Designing an antibody Fv against a nucleotidyltransferase

The target is a nucleotidyltransferase from unclassified Elusimicrobiota, possibly a single domain of it: MDRLKIRLEESKKACKTFLDALNVKDPTTLERDGTIQRFEYTFETVWKTVQLYLTEVESLPANSPKGVFRALGESGILSASETIQALAMADDRNRTVHTYIEAVAAQIYSQLKEYSVLLSEIIRRISKKSSKV

The starting Fv, numbered sequentially along each chain, is: VH: EVQLQESGPSLVKPSQTLSLTCSVTGDSITDGDWSWIRKFPGNKLEYMGYINLFGITHYHPSLKSRISITRDTSKNQYYLQLNSVTTEDTATYYCASTDKFVWGAGTTVTVSS VL: DIVLTQSPATLSVTPGDSVSLSCRASQSVERFLHWYQQKSHESPRLLIKYASKLASGIPSRFSGSGSGTDFTLSINSVETEDFGMYFCQQDDKDPYTFGGGTKLEIK

Modelled complex:
């Protein structure tokens, strides 16, 4: 629980910085690439925090990003449509290795507001449920 | 100690937009969920919606087409905008943080010609 | 949407009576059910949070129980200041909702 609490706080900070980057109007290429990098970091931080949550709170081990998102769907924390969205987000996370290609970078960037909302909601929901006090 | 205070008009004409401000002291609105709740004549309460710590909004489905909740973190204020009001929107409006269990005093808004 | 059904709608009692107010949810809200009191021209006052935890400054004659879909607010030995409206509220699932209320009135 103490470790999970620390990971949740790290995830909240990551989500806040990612959302802040997305508020930049008319981003330069450097600003866009930086926002994609924040997506990568935030995604990794969140799914590992979810993995810890599933182990400690739900007793549902999962060993991959898609595994944790499917488990959130099965537990009812994500709706069916949100689960589909999370799986698509995991695919785009894997495609970030190709953002040296302008078309790939632009396509991924166009999805990032939607993904930032989803990642933030995941952290809010599991934070609330882990606060059993 | 967290305190919330509503401000805005007490009378709005039908078809206009109702705009209210909540001023928050004692905590940052970037911490927690910040809500608008209303009580109708007849003592029915409706949770209209909230803006969360990330600035993401959640609205009651019946209001989704005409409600907007926004914030200004530099002023530590958040806002309600309700478009196209009718007499059925006459209520006492509260700002609240239900995750901190804190409420404003409420402001009565009458929608009438 | 989670519907919270409060019963009875009105409860008439004499000071000193002990009473129980019911709140039933249309689907589980786990422990994310809170109880408020509201008197005329006042803001709602938190009594019980998370189904069973007494709020700060609330007299111990108030207690809450239940989880999932079936919740109870109990008042042991009602006092004259306890008359008013009582609402349950859930914040487990969006949209957050209130019950229709129970009016506690003097017999």
């Amino acid at each position: 629980m103490d470790r999970l609490k620390i990971r949740l706080e790290e995830s909240k900070k990551a989500c806040k910085t990612f959302l802040d980057a997305l508020n930049v109007k008319d981003p330069t290429t450097l600003e866009r690439d930086g926002t994609i990098q924040r997506f990568e970091y935030t995604f990794e931080t969140v799914w590992k925090t979810v993995q810890l949550y599933l182990t400690e709170v739900e007793s549902l081990p999962a060993n991959s990003p898609k595994g944790v998102f499917r488990a959130l769907g099965e537990s009812g924390i994500l709706s069916a449509s949100e689960t589909i969205q999370a799986l698509a987000m995991a695919d785009d996370r894997n495609r970030t290795v190709h953002t040296y290609i302008e078309a790939v970078a632009a396509q991924i960037y166009s999805q990032l507001k939607e993904y930032s909302v989803l990642l933030s909601e995941i952290i809010r929901r599991i934070s609330k449920k882990s606060s059993k006090v | 100690e967290v305190q919330l205070q509503e401000s805005g008009p007490s009378l709005v004409k039908p078809s206009q937009t109702l705009s209210l401000t909540c001023s928050v002291t004692g905590d940052s609105i970037t911490d927690g969920d910040w809500s608008w709740i209303r009580k109708f004549p007849g003592n029915k309460l409706e949770y209209m919606g909230y803006i969360n710590l990330f600035g993401i909004t959640h609205y009651h489905p019946s209001l989704k087409s005409r409600i907007s909740i926004t914030r200004d973190t530099s002023k530590n204020q958040y806002y309600l905008q309700l478009n196209s009001v009718t007499t059925e929107d006459t209520a006492t409006y509260y700002c609240a943080s239900t995750d901190k269990f804190v409420w404003g005093a409420g402001t009565t808004v009458t929608v009438s010609s | 949407d989670i519907v919270l059904t409060q019963s009875p709608a009105t409860l008439s009692v004499t000071p000193g009576d002990s009473v129980s107010l019911s709140c039933r949810a249309s689907q589980s809200v786990e422990r994310f059910l809170h109880w408020y009191q509201q008197k005329s021209h006042e803001s709602p006052r938190l009594l019980i949070k998370y189904a069973s935890k007494l709020a700060s400054g609330i007299p111990s004659r108030f207690s809450g129980s239940g989880s999932g879909t079936d919740f109870t607010l109990s008042i042991n030995s009602v006092e004259t200041e306890d008359f008013g409206m009582y609402f349950c509220q859930q914040d487990d699932k969006d949209p957050y909702t209130f019950g229709g209320g129970t009016k506690l009135e003097i017999k």

All structures and binding outcomes described here are computer predictions, not measurements.

Under L53E in heavy CDR-H2, the predicted affinity of the binder moves upward. Heavy Leu53 only grazes the target's Lys12, Lys16 and Arg124, whereas glutamate forms salt bridges with both lysines. The gain probably comes from giving these positive helical residues a partner of opposite charge. This mutant becomes the parent, the design on which further replacements are made.

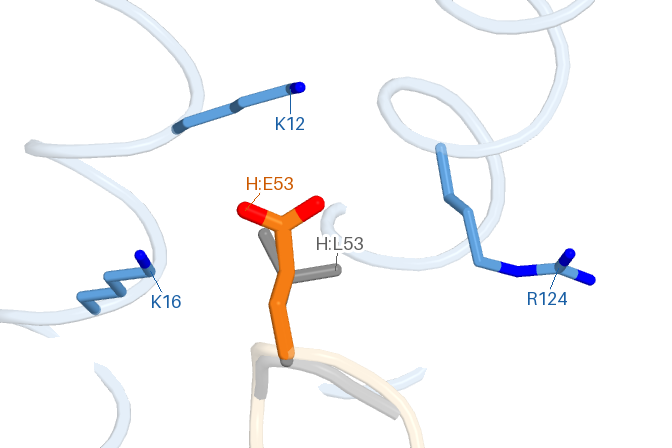
Heavy L53E beside target Lys12, Lys16 and Arg124, with the old side chain in gray, the new one in orange and the target's residues in blue. Here and below, any dashes link polar atoms that lie close in one sampled model; the description keeps to bonds found in a majority of the models.

Versus the parent, the mutant with D91S and Y96L in light CDR-L3 is predicted to bind worse. Light Asp91 holds the target's Lys128 by a salt bridge, a backbone hydrogen bond and packing, and light Tyr96 hydrogen-bonds to target Arg124 and Lys128. Neither serine nor leucine keeps a steady contact, and light Phe32 also leaves that lysine. Heavy Asp33 gains a bridge to it and heavy Ile56 packs against target Leu19, but these apparently do not compensate. The parent is kept.

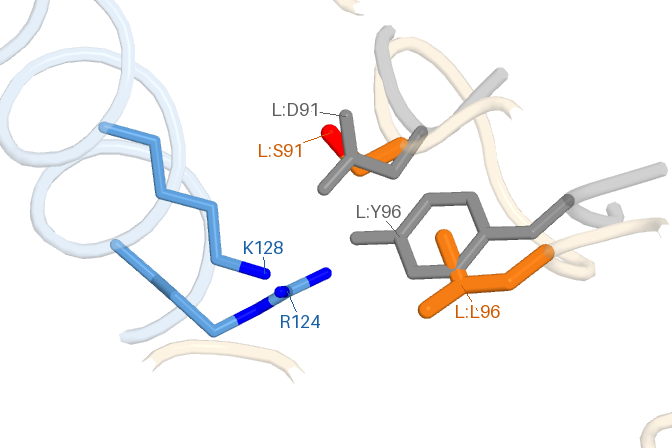
Light D91S and Y96L with target Arg124 and Lys128.

With heavy I29V and H58S applied, binding is presumably maintained. Position 29, in CDR-H1, makes no lasting target contact as either residue. Heavy His58, in CDR-H2, packs against and hydrogen-bonds to the target's Glu121, and the shorter serine does neither. That contact seems dispensable in this setting, but the pair offers no gain and is not retained.

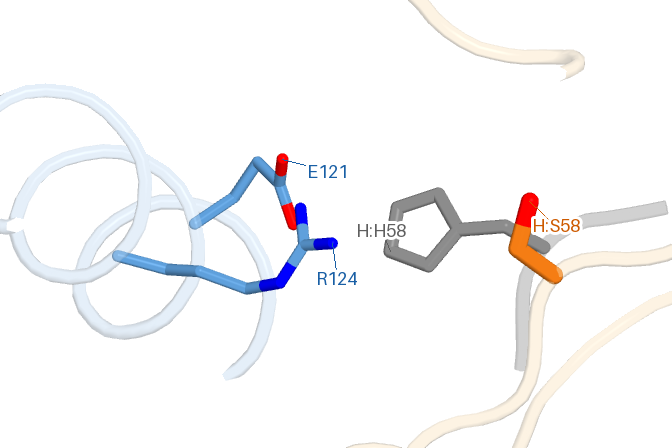
Heavy H58S with target Glu121 and Arg124.

Under heavy H58E and light F32H, the computed affinity falls. Heavy Glu58 puts a negative charge beside the target's Glu121, where histidine offers a hydrogen bond. In CDR-L1, light Phe32 lies against target Lys128, Lys129 and Lys132, while histidine packs against and hydrogen-bonds to Lys132 alone. Charge repulsion, reduced cover of the lysine side chains, or both may be responsible. The parent stands.

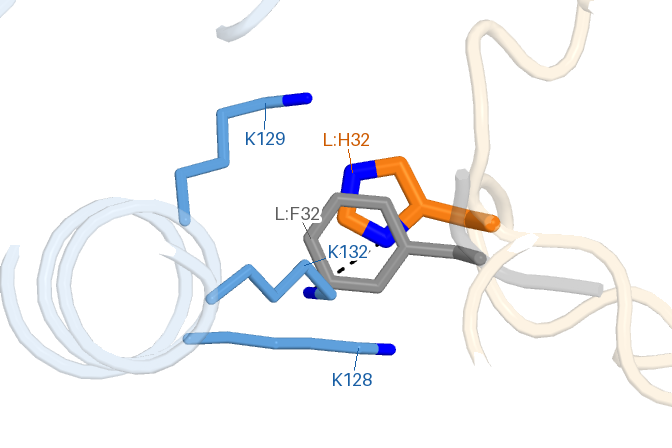
Light F32H with target Lys128, Lys129 and Lys132.

Versus the parent, the mutant with heavy Y50A and light R31A is expected to bind about equally well. Alanine removes the hydrogen bond and packing between heavy Tyr50, in CDR-H2, and the target's Arg124. It also ends the glancing contact of light Arg31, in CDR-L1, with target Lys132 and Val133. Heavy Glu53 gains packing against target Lys16. The tyrosine may be expendable because other residues also engage the arginine. Neither replacement is carried forward.

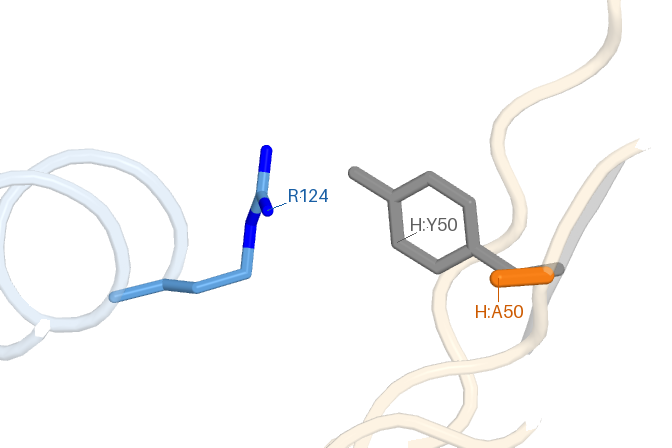
Heavy Y50A with target Arg124.

With heavy D33E and light Y96S applied, binding is presumably much reduced. In the parent, heavy Asp33 of CDR-H1 forms a salt bridge with the target's Arg124, and light Tyr96 hydrogen-bonds to target Arg124 and Lys128. The mutant cannot be placed reliably on the target, so its contacts are unknown. Glutamate keeps the charge but is longer, and serine is much shorter than tyrosine; either could upset the fit around the arginine. Both are discarded.

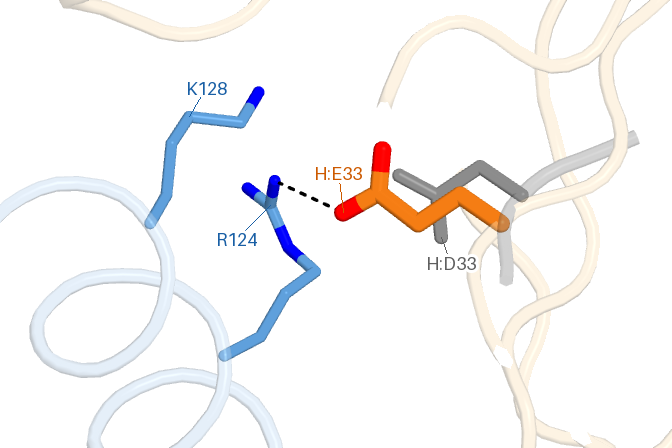
Heavy D33E with target Arg124 and Lys128.

Under N52D and T57A in heavy CDR-H2, the modelled affinity rises. Heavy Asn52 hydrogen-bonds to the target's Glu121 and packs against target Arg124. Aspartate, of similar shape, keeps the packing and adds a salt bridge to the arginine. It also brings a like charge near target Glu121, which loses its hydrogen bonds to heavy positions 52 and 58. Heavy position 57 has no stable target contact before or after. The new bridge is the likeliest source of the gain, although neither replacement is tested alone. Both enter the parent.

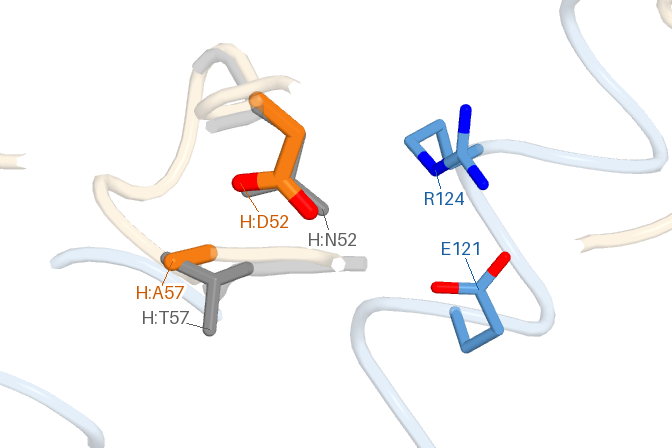
Heavy N52D and T57A with target Glu121 and Arg124.

Versus this parent, light R31K with Y96F is predicted to bind worse. Light Arg31 now packs against the target's Lys132 despite their like charges, and lysine loses that contact. Light Phe96 retains the ring but lacks the hydroxyl, so hydrogen bonds to target Arg124 and Lys128 give way to faint contact. The hydroxyl may well matter, but its effect cannot be separated from the change at light 31. The parent is unchanged.

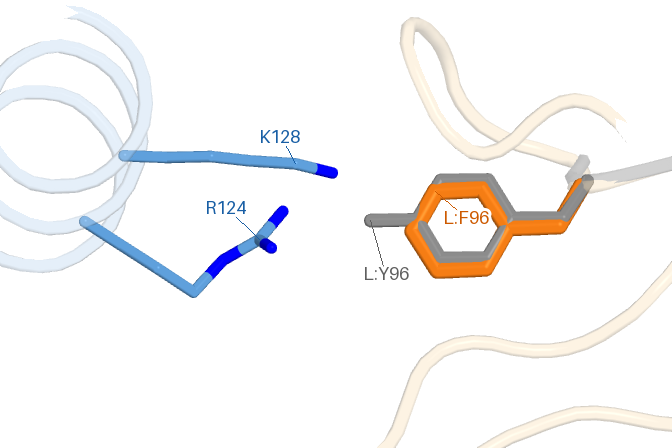
Light Y96F with target Arg124 and Lys128.

With heavy H58S applied alone, binding is presumably reduced. Heavy His58 by now only brushes the target's Glu121 and Arg124, and serine has no steady contact. However, heavy Asp52 loses its bridge to the arginine, while light Asp91 gains packing against target Lys128. The histidine may help to position that bridge, which would explain why serine is tolerated in the earlier mutant that still has heavy Asn52. Histidine stays.

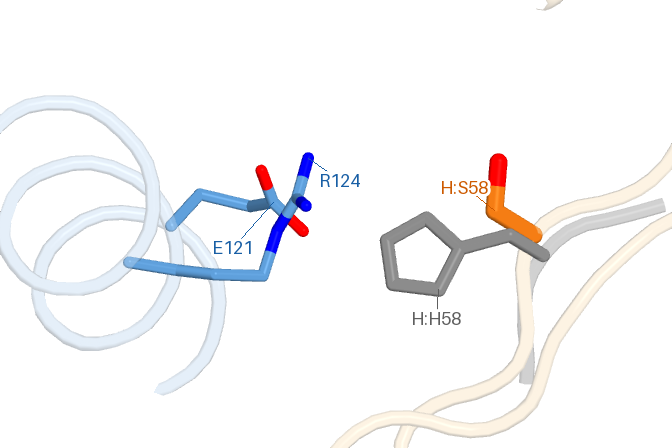
Heavy H58S with target Glu121 and Arg124.

Under F54G and I56L in heavy CDR-H2, the predicted affinity drops sharply. Heavy Phe54 packs against the target's Lys12, Cys15, Lys16, Leu19 and Ser120, and heavy Ile56 against target Leu19 and Val117. No dependable model of the mutant complex emerges. Glycine removes the whole ring from this partly hydrophobic helical surface, a plausible main cause, though the different branching of leucine may contribute. The pair is rejected.

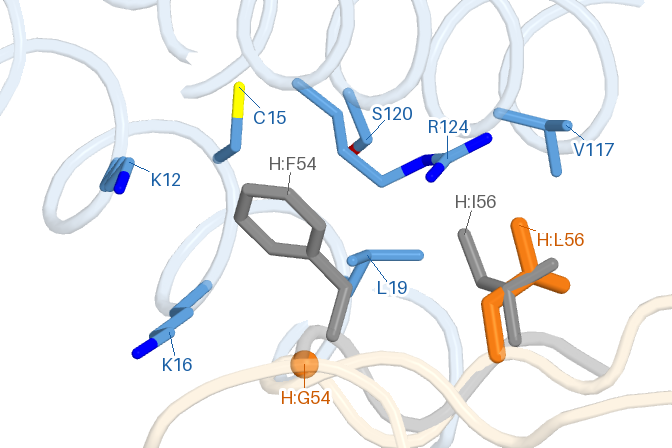
Heavy F54G and I56L, laid onto the parent's pose, with target Lys12, Cys15, Lys16, Leu19, Val117, Ser120 and Arg124.

Versus the parent, heavy E53Q is expected to bind far worse. Heavy Glu53 packs against the target's Lys12 and forms a salt bridge with it, whereas the glutamine mutant has no well-defined binding position. Since the two side chains are nearly the same size, the result points to the importance of the negative charge. Glutamate is retained.

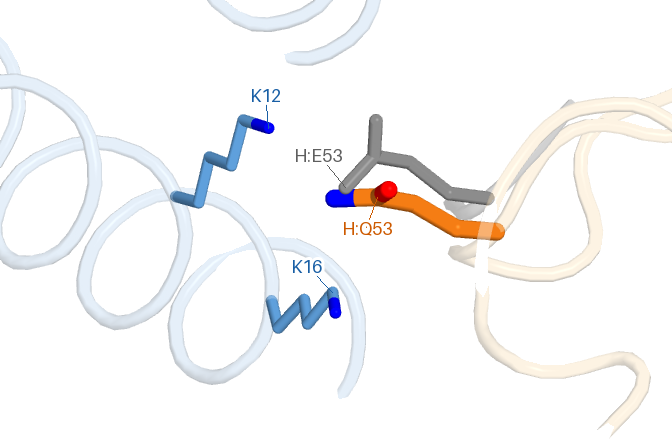
Heavy E53Q, laid onto the parent's pose, with target Lys12 and Lys16.

With heavy K100D and light E30Q applied, binding is presumably greatly reduced. Heavy position 100, in CDR-H3, has no steady target contact as lysine or aspartate. In CDR-L1, the salt bridge from light Glu30 to the target's Lys129 dwindles to a slight touch with glutamine. Heavy Asp52 also loses its bridge to target Arg124. The lost bridges may contribute, as may an indirect effect of the charge reversal, and the parent is kept.

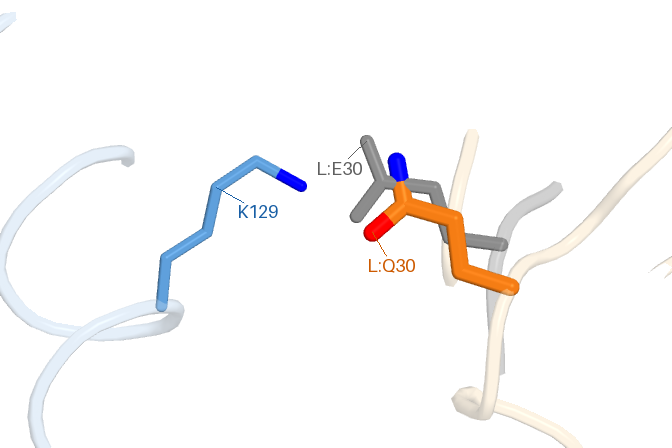
Light E30Q with target Lys129.

Under heavy T30S and light Y50E, the computed affinity moves upward. Heavy position 30, in CDR-H1, skims the target's Lys16 as either residue, and light position 50, in CDR-L2, makes no persistent contact as either. Light Phe32 loses its packing against target Lys132. These contacts do not explain the gain, although added negative charge might suit the lysine-rich surface at longer range. The double mutant becomes the parent.

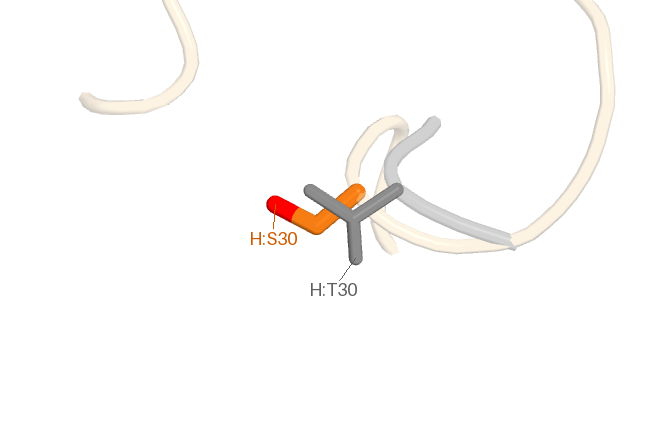
Heavy T30S, with no target residue close enough to be drawn.

Versus the new parent, light E30W is predicted to bind about equally well. Tryptophan gives up the salt bridge to the target's Lys129 and finds no stable contact of its own, while heavy Phe54 gains packing against target Arg124. This bridge therefore seems nonessential, and its loss alone is unlikely to explain the large drop under heavy K100D with light E30Q. The replacement is not adopted.

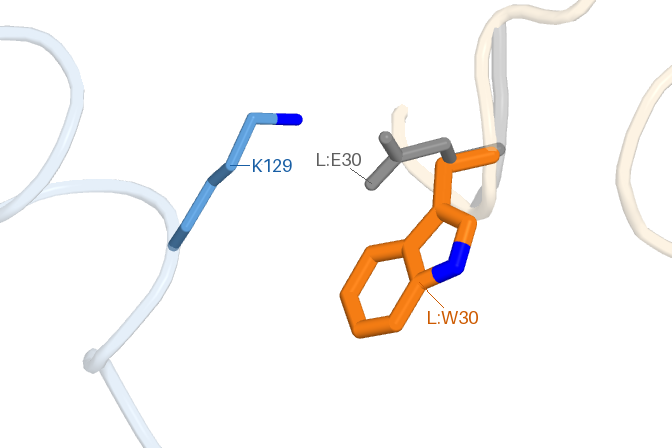
Light E30W with target Lys129.

With heavy E53W applied, binding is presumably reduced. Tryptophan packs against the target's Lys12 and Arg124 but cannot make the salt bridges that glutamate forms with target Lys12 and Lys16. As with leucine and glutamine, a neutral side chain appears to serve this site less well. Glutamate remains.

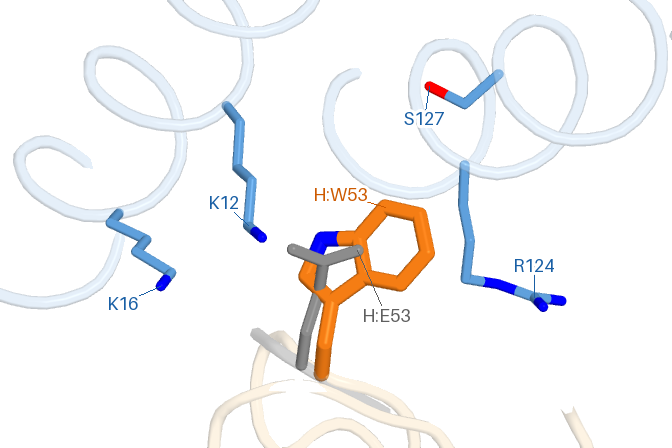
Heavy E53W with target Lys12, Lys16, Arg124 and Ser127.

Under heavy I56P and light D92V, the modelled affinity falls steeply. Proline loses the packing of heavy Ile56 against the target's Leu19 and Val117, and may also constrain the loop. In CDR-L3, valine exchanges the salt bridge from light Asp92 to target Lys129 for marginal contact. Light Lys53 also stops packing against target Val133. Both hydrophobic and charged contacts are lost, so the drop cannot be assigned to one replacement. Neither is kept.

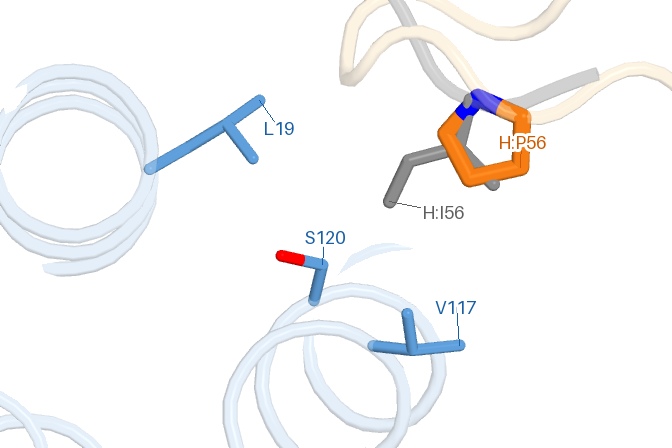
Heavy I56P with target Leu19, Val117 and Ser120.

The best design thus carries heavy T30S, N52D, L53E and T57A together with light Y50E. It has a confidently modelled interface and is predicted to bind far better than the starting Fv.

Its sequence is: VH: EVQLQESGPSLVKPSQTLSLTCSVTGDSISDGDWSWIRKFPGNKLEYMGYIDEFGIAHYHPSLKSRISITRDTSKNQYYLQLNSVTTEDTATYYCASTDKFVWGAGTTVTVSS VL: DIVLTQSPATLSVTPGDSVSLSCRASQSVERFLHWYQQKSHESPRLLIKEASKLASGIPSRFSGSGSGTDFTLSINSVETEDFGMYFCQQDDKDPYTFGGGTKLEIK

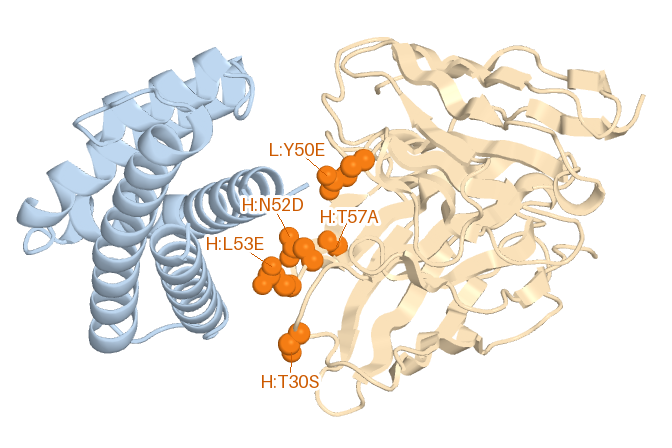
The final complex, with the target in pale blue, the binder in pale orange and the side chains that differ from the start as orange spheres.

For this target, the predictions favor acidic side chains around a hydrophobic anchor. The clearest preference is for glutamate at heavy 53, facing target Lys12 and Lys16. Beside it, heavy Phe54 and Ile56 supply the ring and branched side chain that cover the patch around target Leu19. Aspartates at heavy 33 and 52 pair with target Arg124, perhaps helped by heavy His58. Aspartates at light 91 and 92 pair with target Lys128 and Lys129, against which light Phe32 packs. Much of this evidence comes from double mutants, so individual contributions remain uncertain.

The predictions disfavor a neutral residue at heavy 53 and loss of hydrophobic bulk at heavy 54 or 56. Extra acid near target Glu121 calls for caution: it is tolerated at heavy 52, where it also reaches target Arg124, but accompanies weaker predicted binding at heavy 58. Light Tyr96 is best preserved, since every mutant that replaces it fares worse, although its hydrogen bonds are not among the final design's contacts. Heavy Tyr50, light Glu30 and light Arg31 appear more open to change.